User: The target is cytidine deaminase from Pseudomonadota: MSIRFRGGTTVPTKPKKTGISTPTVDSELFDCAKRACKNSYAPYSRFRVGAAVRAASGKIYTGTNVENIAYPLGTCAEAGAIAAARVAEGGNLVLVDVAVYAEAGDAQHVPCTPCGGCRQRILEFGKNVRVQFFGTDLCCHEVTSGDLLPFSFEFDSKAEQ

The starting nanobody, numbered sequentially along its chain, is: QVQLQESGGGLVQPGGSLRLSCAASGSTFGIETMGWYRQDPGKGRELVALINLYGLIKYAGSVKGRFTISRDNAKNTVYLEMSSLKPEDTAVYYCNALKRISPRRIDEFWGQGTQVTVSS

All structures and effects here are computed predictions, with nothing measured in a lab.

What does p.Thr33Pro/p.Tyr54Phe/p.Ile57Thr/p.Pro103Leu do to the binder in the first round?

Reply: It is predicted to weaken binding. In the parent, Thr33 hydrogen-bonds to the backbone of target Asp137, and Tyr54 rests against target Val25 and Phe134. Proline cannot donate that bond, but the variant has no reliable placement, and no one substitution can be blamed.

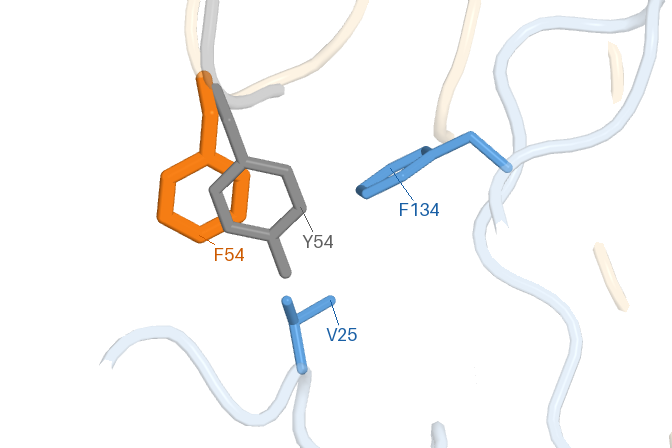
The p.Tyr54Phe substitution is overlaid on the parent's pose, with the old side chain gray, the new one orange, and target Val25 and Phe134 blue. Only one of the repeated predictions is pictured each time, with dashes for its possible hydrogen bonds; the text counts only contacts that most of the models share.

User: What about p.Leu98Asn?

Reply: A weaker binder is expected. Leu98 in CDR3 lies against target Asp137 and Cys139. A polar amide may replace that packing poorly in this parent, though the variant's position is uncertain.

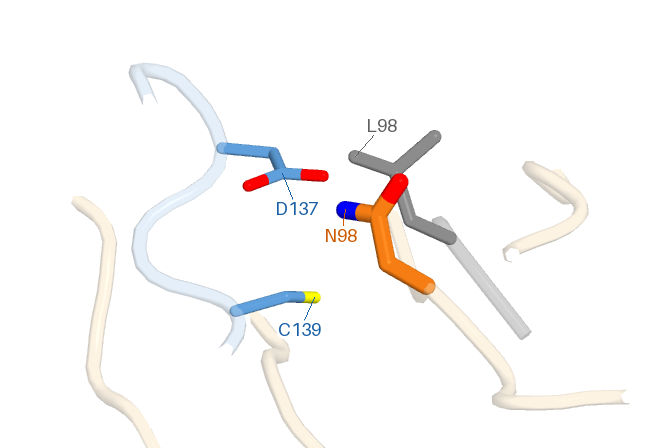
Here p.Leu98Asn appears beside target Asp137 and Cys139.

User: And p.Lys58Val/p.Ser102Gly/p.Glu108Arg?

Reply: This is predicted to strengthen binding, and it becomes the parent. Val58 keeps lysine's contact with target Leu138, Gly102 now grazes target Ser21, and binder position 108 still lacks a steady partner. The binder shifts, so Thr33 gains a hydrogen bond to the backbone of target Leu138 and Tyr54 reaches target Ser27. That repositioning may explain the gain, which belongs to the set as a whole.

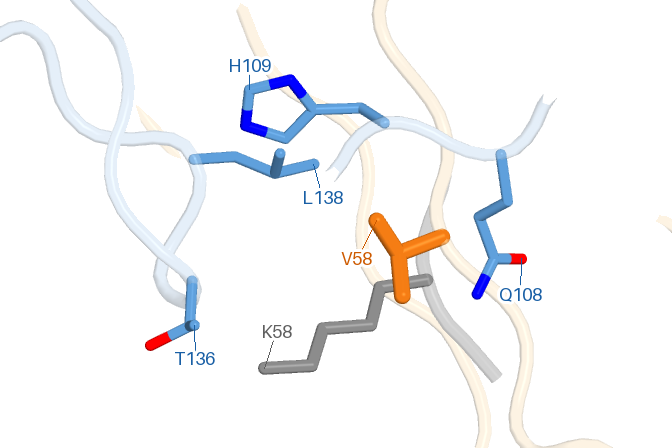
Target Gln108, His109, Thr136 and Leu138 are drawn with p.Lys58Val.

User: How does p.Leu50Trp/p.Tyr54Leu/p.Arg100Gln fare?

Reply: It is expected to be a much weaker binder. The parent's Leu50 covers target Asp137 and Leu138, while Tyr54 meets target Val25, Ser27, Phe30 and Phe134 and hydrogen-bonds to Asp31. Binder Arg100 lies along target Thr22 and Pro23 and bonds to the backbone of Cys140. No dependable complex emerges, perhaps because tryptophan crowds its site while the other substitutions sacrifice contacts.

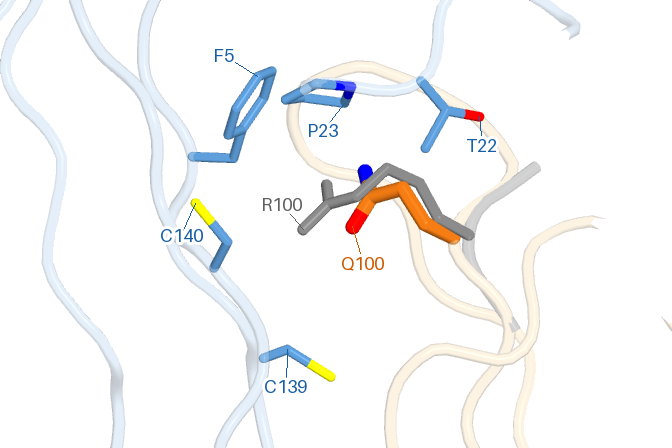
An overlay on the parent's pose shows p.Arg100Gln with target Thr22, Pro23 and Cys140.

User: What follows from p.Glu32Met/p.Tyr59Ile/p.Ile106Phe?

Reply: Binding is predicted to weaken sharply. The parent's Glu32 and Ile106 both touch target Cys139, Glu32 bonds to the backbone of target Cys140, and Tyr59's backbone bonds to target Gln108. Losing the carboxylate or adding a bulky ring could disturb this arrangement, but the new contacts are unresolved.

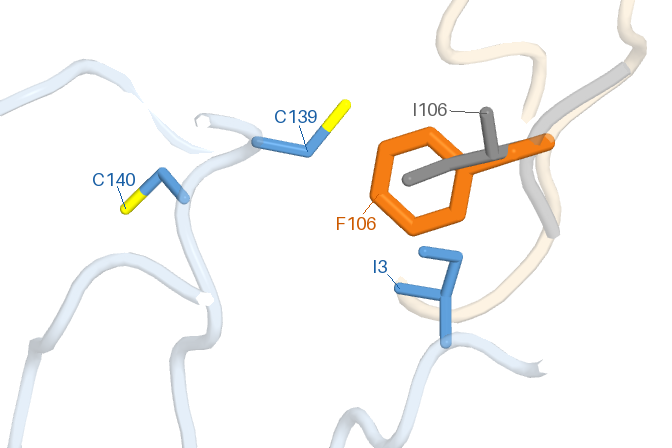
Target Cys139 and Cys140 accompany p.Ile106Phe, overlaid on the parent's pose.

User: What does a round with p.Ile57Thr/p.Val58Lys/p.Pro103Leu give?

Reply: The prediction is weaker binding. Thr57, like isoleucine, only brushes the target. Lys58 adds a hydrogen bond to the backbone of target Thr136, and Leu103 touches target Pro23 where proline touched Ser21. However, the binder shifts, parting Leu50 from target Asp137 and Tyr54 from target Ser27, which may outweigh the new bond.

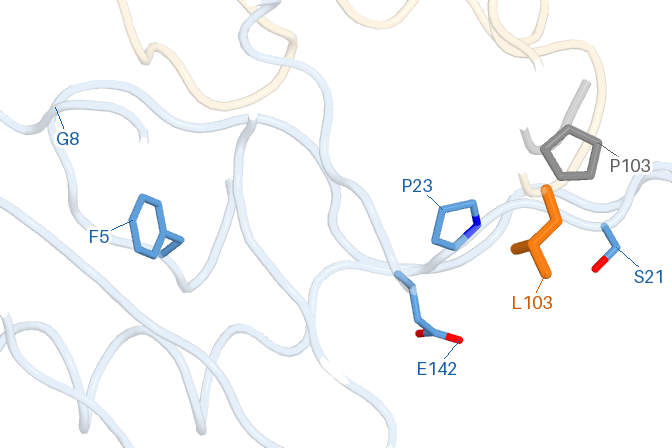
This view shows p.Pro103Leu with target Ser21 and Pro23.

User: And p.Leu56Asn alone?

Reply: It is predicted to weaken binding. Leu56 in CDR2 nestles among target Tyr101, His109, Phe134 and Leu138, and asparagine keeps only His109. Binder Tyr54 also loses target Ser27. This largely aromatic patch probably prefers a nonpolar partner.

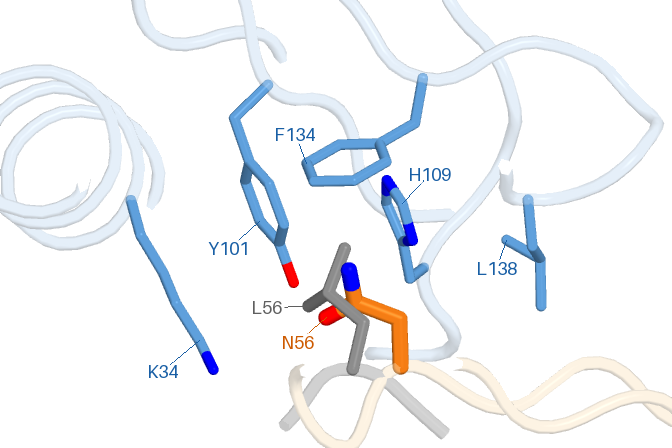
Target Tyr101, His109, Phe134 and Leu138 are shown around p.Leu56Asn.

User: What about p.Phe29Leu/p.Tyr54Gly/p.Leu56Pro/p.Val58Tyr?

Reply: A far weaker binder is expected, with no trustworthy placement. Binder Phe29 has no lasting target contact, but the other substitutions remove the Tyr54 ring, replace Leu56 with a backbone-constraining proline and add bulk beside target Leu138. Any of these could disrupt CDR2.

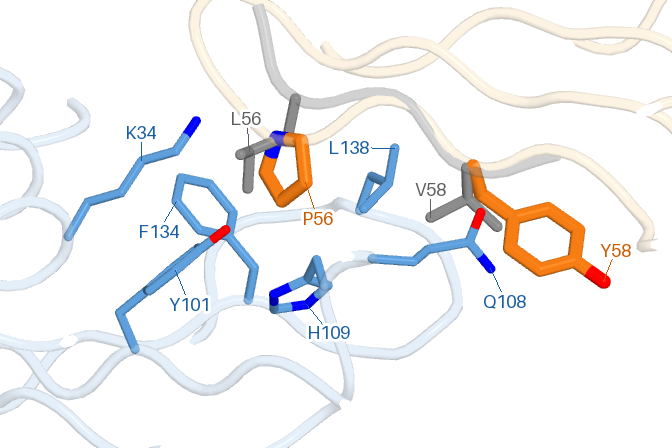
Overlaid on the parent's pose, p.Val58Tyr/p.Leu56Pro appears with target His109, Phe134 and Leu138.

User: How about p.Ile51Trp?

Reply: This is predicted to weaken binding greatly. Binder Ile51 only skims target Leu138, so its contacts do not explain the effect. The variant cannot be placed reliably, possibly because the large indole distorts CDR2.

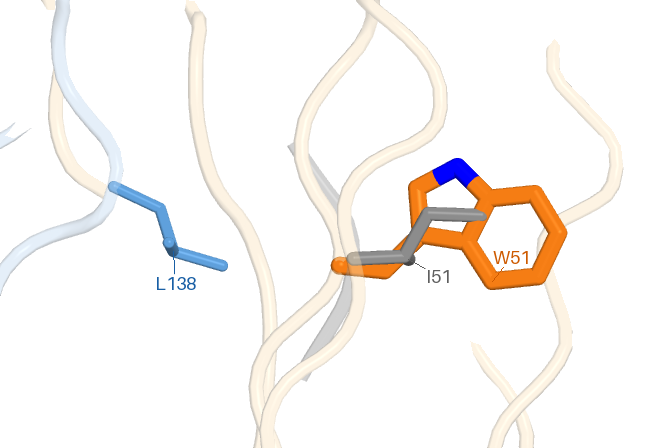
The p.Ile51Trp substitution is drawn with target Leu138.

User: What happens with p.Phe29Tyr/p.Leu56Val/p.Arg100Ile?

Reply: Much weaker binding is predicted. Valine has less reach than Leu56 toward the target's aromatic patch, and isoleucine lacks the polar group Arg100 can offer the backbone of target Cys140. Without a credible complex, both explanations remain tentative.

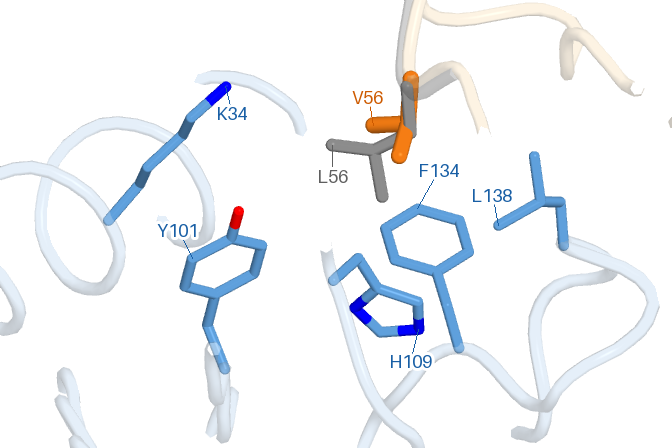
Target Tyr101, His109 and Phe134 appear with p.Leu56Val, laid onto the parent's pose.

User: And p.Tyr54His/p.Leu56Tyr/p.Leu98Ile/p.Arg104Asp?

Reply: The variant is expected to be a weaker binder. His54 retains only target Val25, Tyr56 loses target Leu138, and Ile98 keeps leucine's partners. Asp104 gives up the salt bridge to target Asp147, whose charge it now shares. The binder also moves, and its other losses include Glu32's bond to target Cys140, so the cost may be spread widely.

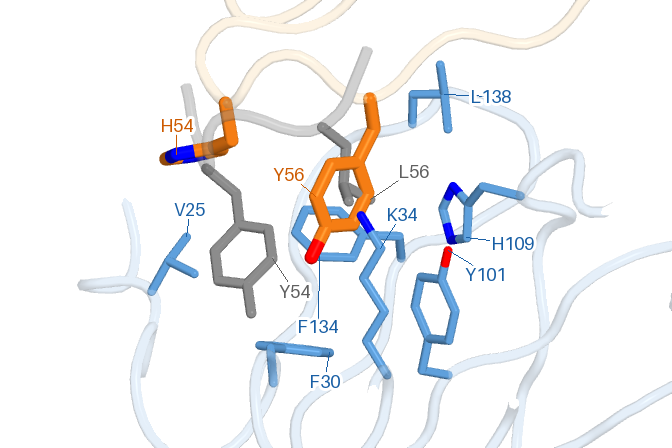
Here p.Leu56Tyr/p.Tyr54His is shown with target Val25, Tyr101, His109 and Phe134.

User: What does p.Asn52Phe do?

Reply: It is predicted to weaken binding severely, leaving no convincing complex. Binder Asn52 sits against target Leu138 and hydrogen-bonds to its backbone. A phenyl ring cannot make that bond and may be too large for the space.

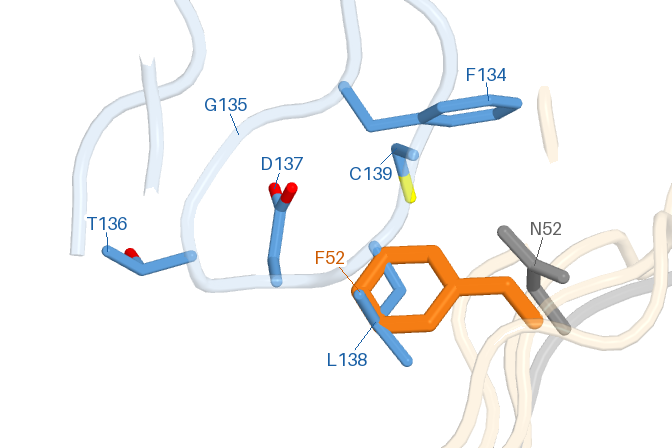
An overlay on the parent's pose shows p.Asn52Phe with target Asp137, Leu138 and Cys139.

User: How does p.Arg108Asn compare?

Reply: It is expected to be a stronger binder and becomes the parent. Neither side chain at this CDR3 position touches the target consistently, so the contacts offer no explanation.

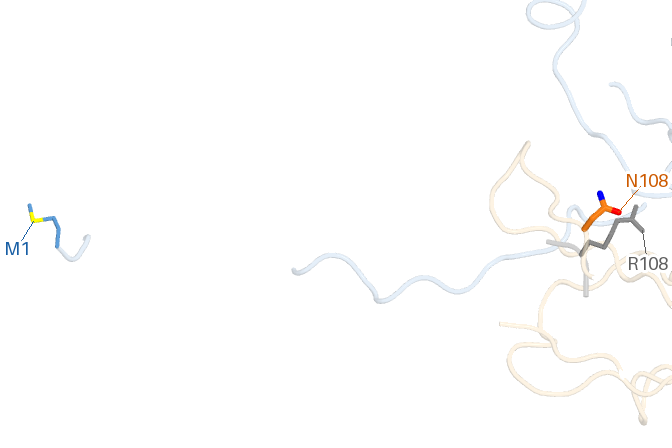
Target Met1 is drawn with p.Arg108Asn.

User: What about p.Thr33Ala?

Reply: Binding is predicted to weaken greatly. Thr33 in CDR1 hydrogen-bonds to the backbones of target Asp137 and Leu138. Alanine has no hydroxyl, and the variant finds no reliable position, suggesting that this parent depends on those bonds.

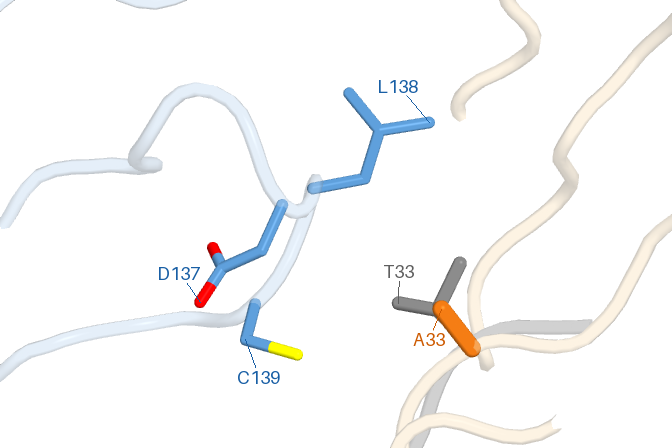
This close-up shows p.Thr33Ala with target Asp137 and Leu138.

User: And p.Leu98Asn on the current parent?

Reply: Again it is predicted to weaken binding. Leucine's packing against target Asp137 and Cys139 fades to a glancing touch, and binder Leu56 loses target Leu138.

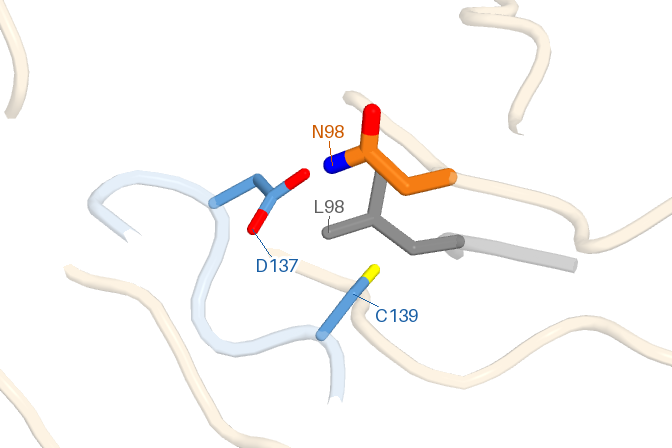
Target Asp137 and Cys139 are shown beside p.Leu98Asn.

User: What comes of a round with p.Thr33Ala/p.Ile57Thr/p.Leu98Asn/p.Asn108Arg?

Reply: The combination is predicted to strengthen binding and becomes the parent. Ala33 trades threonine's hydrogen bonds for packing against target Leu138, while Asn98 now bonds to the backbone of target Asp137. Thr57 still only brushes the target, and Arg108 has no steady partner.

The substitutions at binder positions 33 and 98 are each unfavorable alone. Perhaps alanine makes room for asparagine to take over threonine's bond, although the pair is never isolated from the other changes.

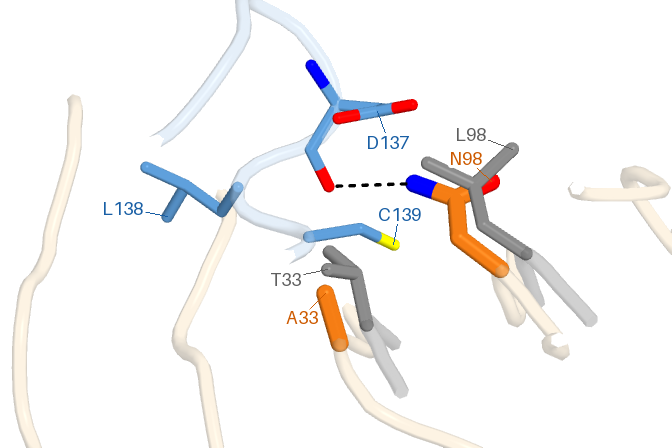
The pair p.Thr33Ala/p.Leu98Asn appears with target Asp137, Leu138 and Cys139.

User: What does p.Tyr54Thr do?

Reply: A weaker binder is expected. Tyr54 spans target Val25, Ser27, Phe30, Lys34 and Phe134, and hydrogen-bonds to both the side chain and backbone of Asp31. Threonine keeps only Val25, probably because it is too short to reach the rest.

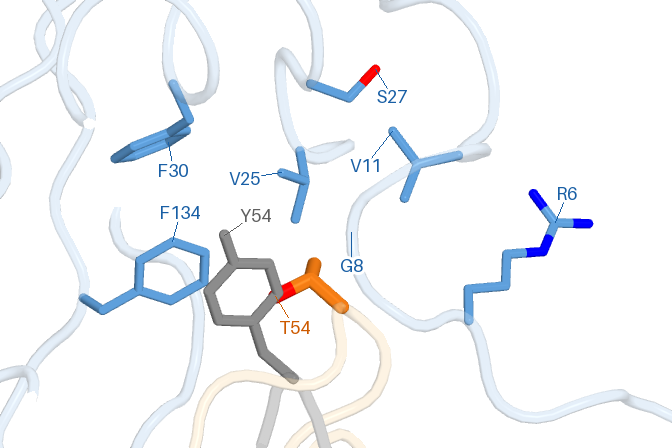
Target Val25, Ser27, Phe30 and Phe134 are drawn with p.Tyr54Thr.

User: Which design is best overall?

Reply: The round sixteen design, expected to be a far stronger binder than the start, carries p.Thr33Ala/p.Ile57Thr/p.Lys58Val/p.Leu98Asn/p.Ser102Gly/p.Glu108Arg.

Its sequence is: QVQLQESGGGLVQPGGSLRLSCAASGSTFGIEAMGWYRQDPGKGRELVALINLYGLTVYAGSVKGRFTISRDNAKNTVYLEMSSLKPEDTAVYYCNANKRIGPRRIDRFWGQGTQVTVSS

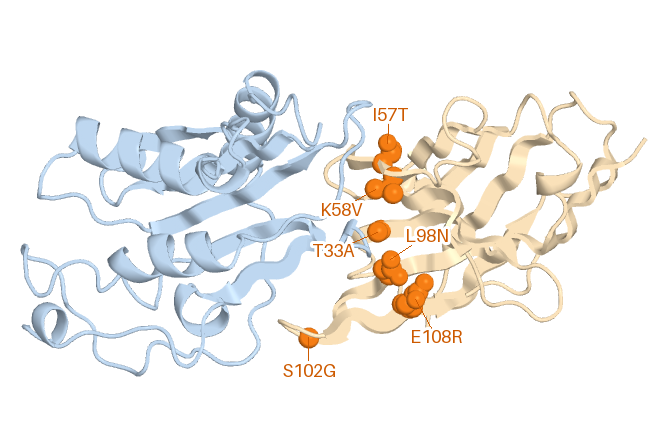
The whole complex shows the target in pale blue and the binder in pale orange, with side chains that differ from the start as orange spheres.

User: What does this target want from a binder?

Reply: The predictions favor hydrogen bonds to the target's backbone from Asp137 to Cys140, supplied by binder Glu32, Asn52, Arg100 and either Thr33 or Asn98. Around them, aliphatic groups at binder positions 50, 58 and 106 cover target Leu138 and Cys139. Binder position 54 favors tyrosine, which combines broad packing with bonds to target Asp31, and position 56 favors leucine against the aromatic patch. The best design also has salt bridges from Lys64 and Arg104 to target Asp106 and Asp147, respectively, though neither is tested alone.

The predictions disfavor bulky rings at binder positions 51 and 52, a short side chain at 54 and a small polar one at 56. Binder positions 33 and 98 are best considered together, since Ala33 and Asn98 are favored only in a combination that contains both.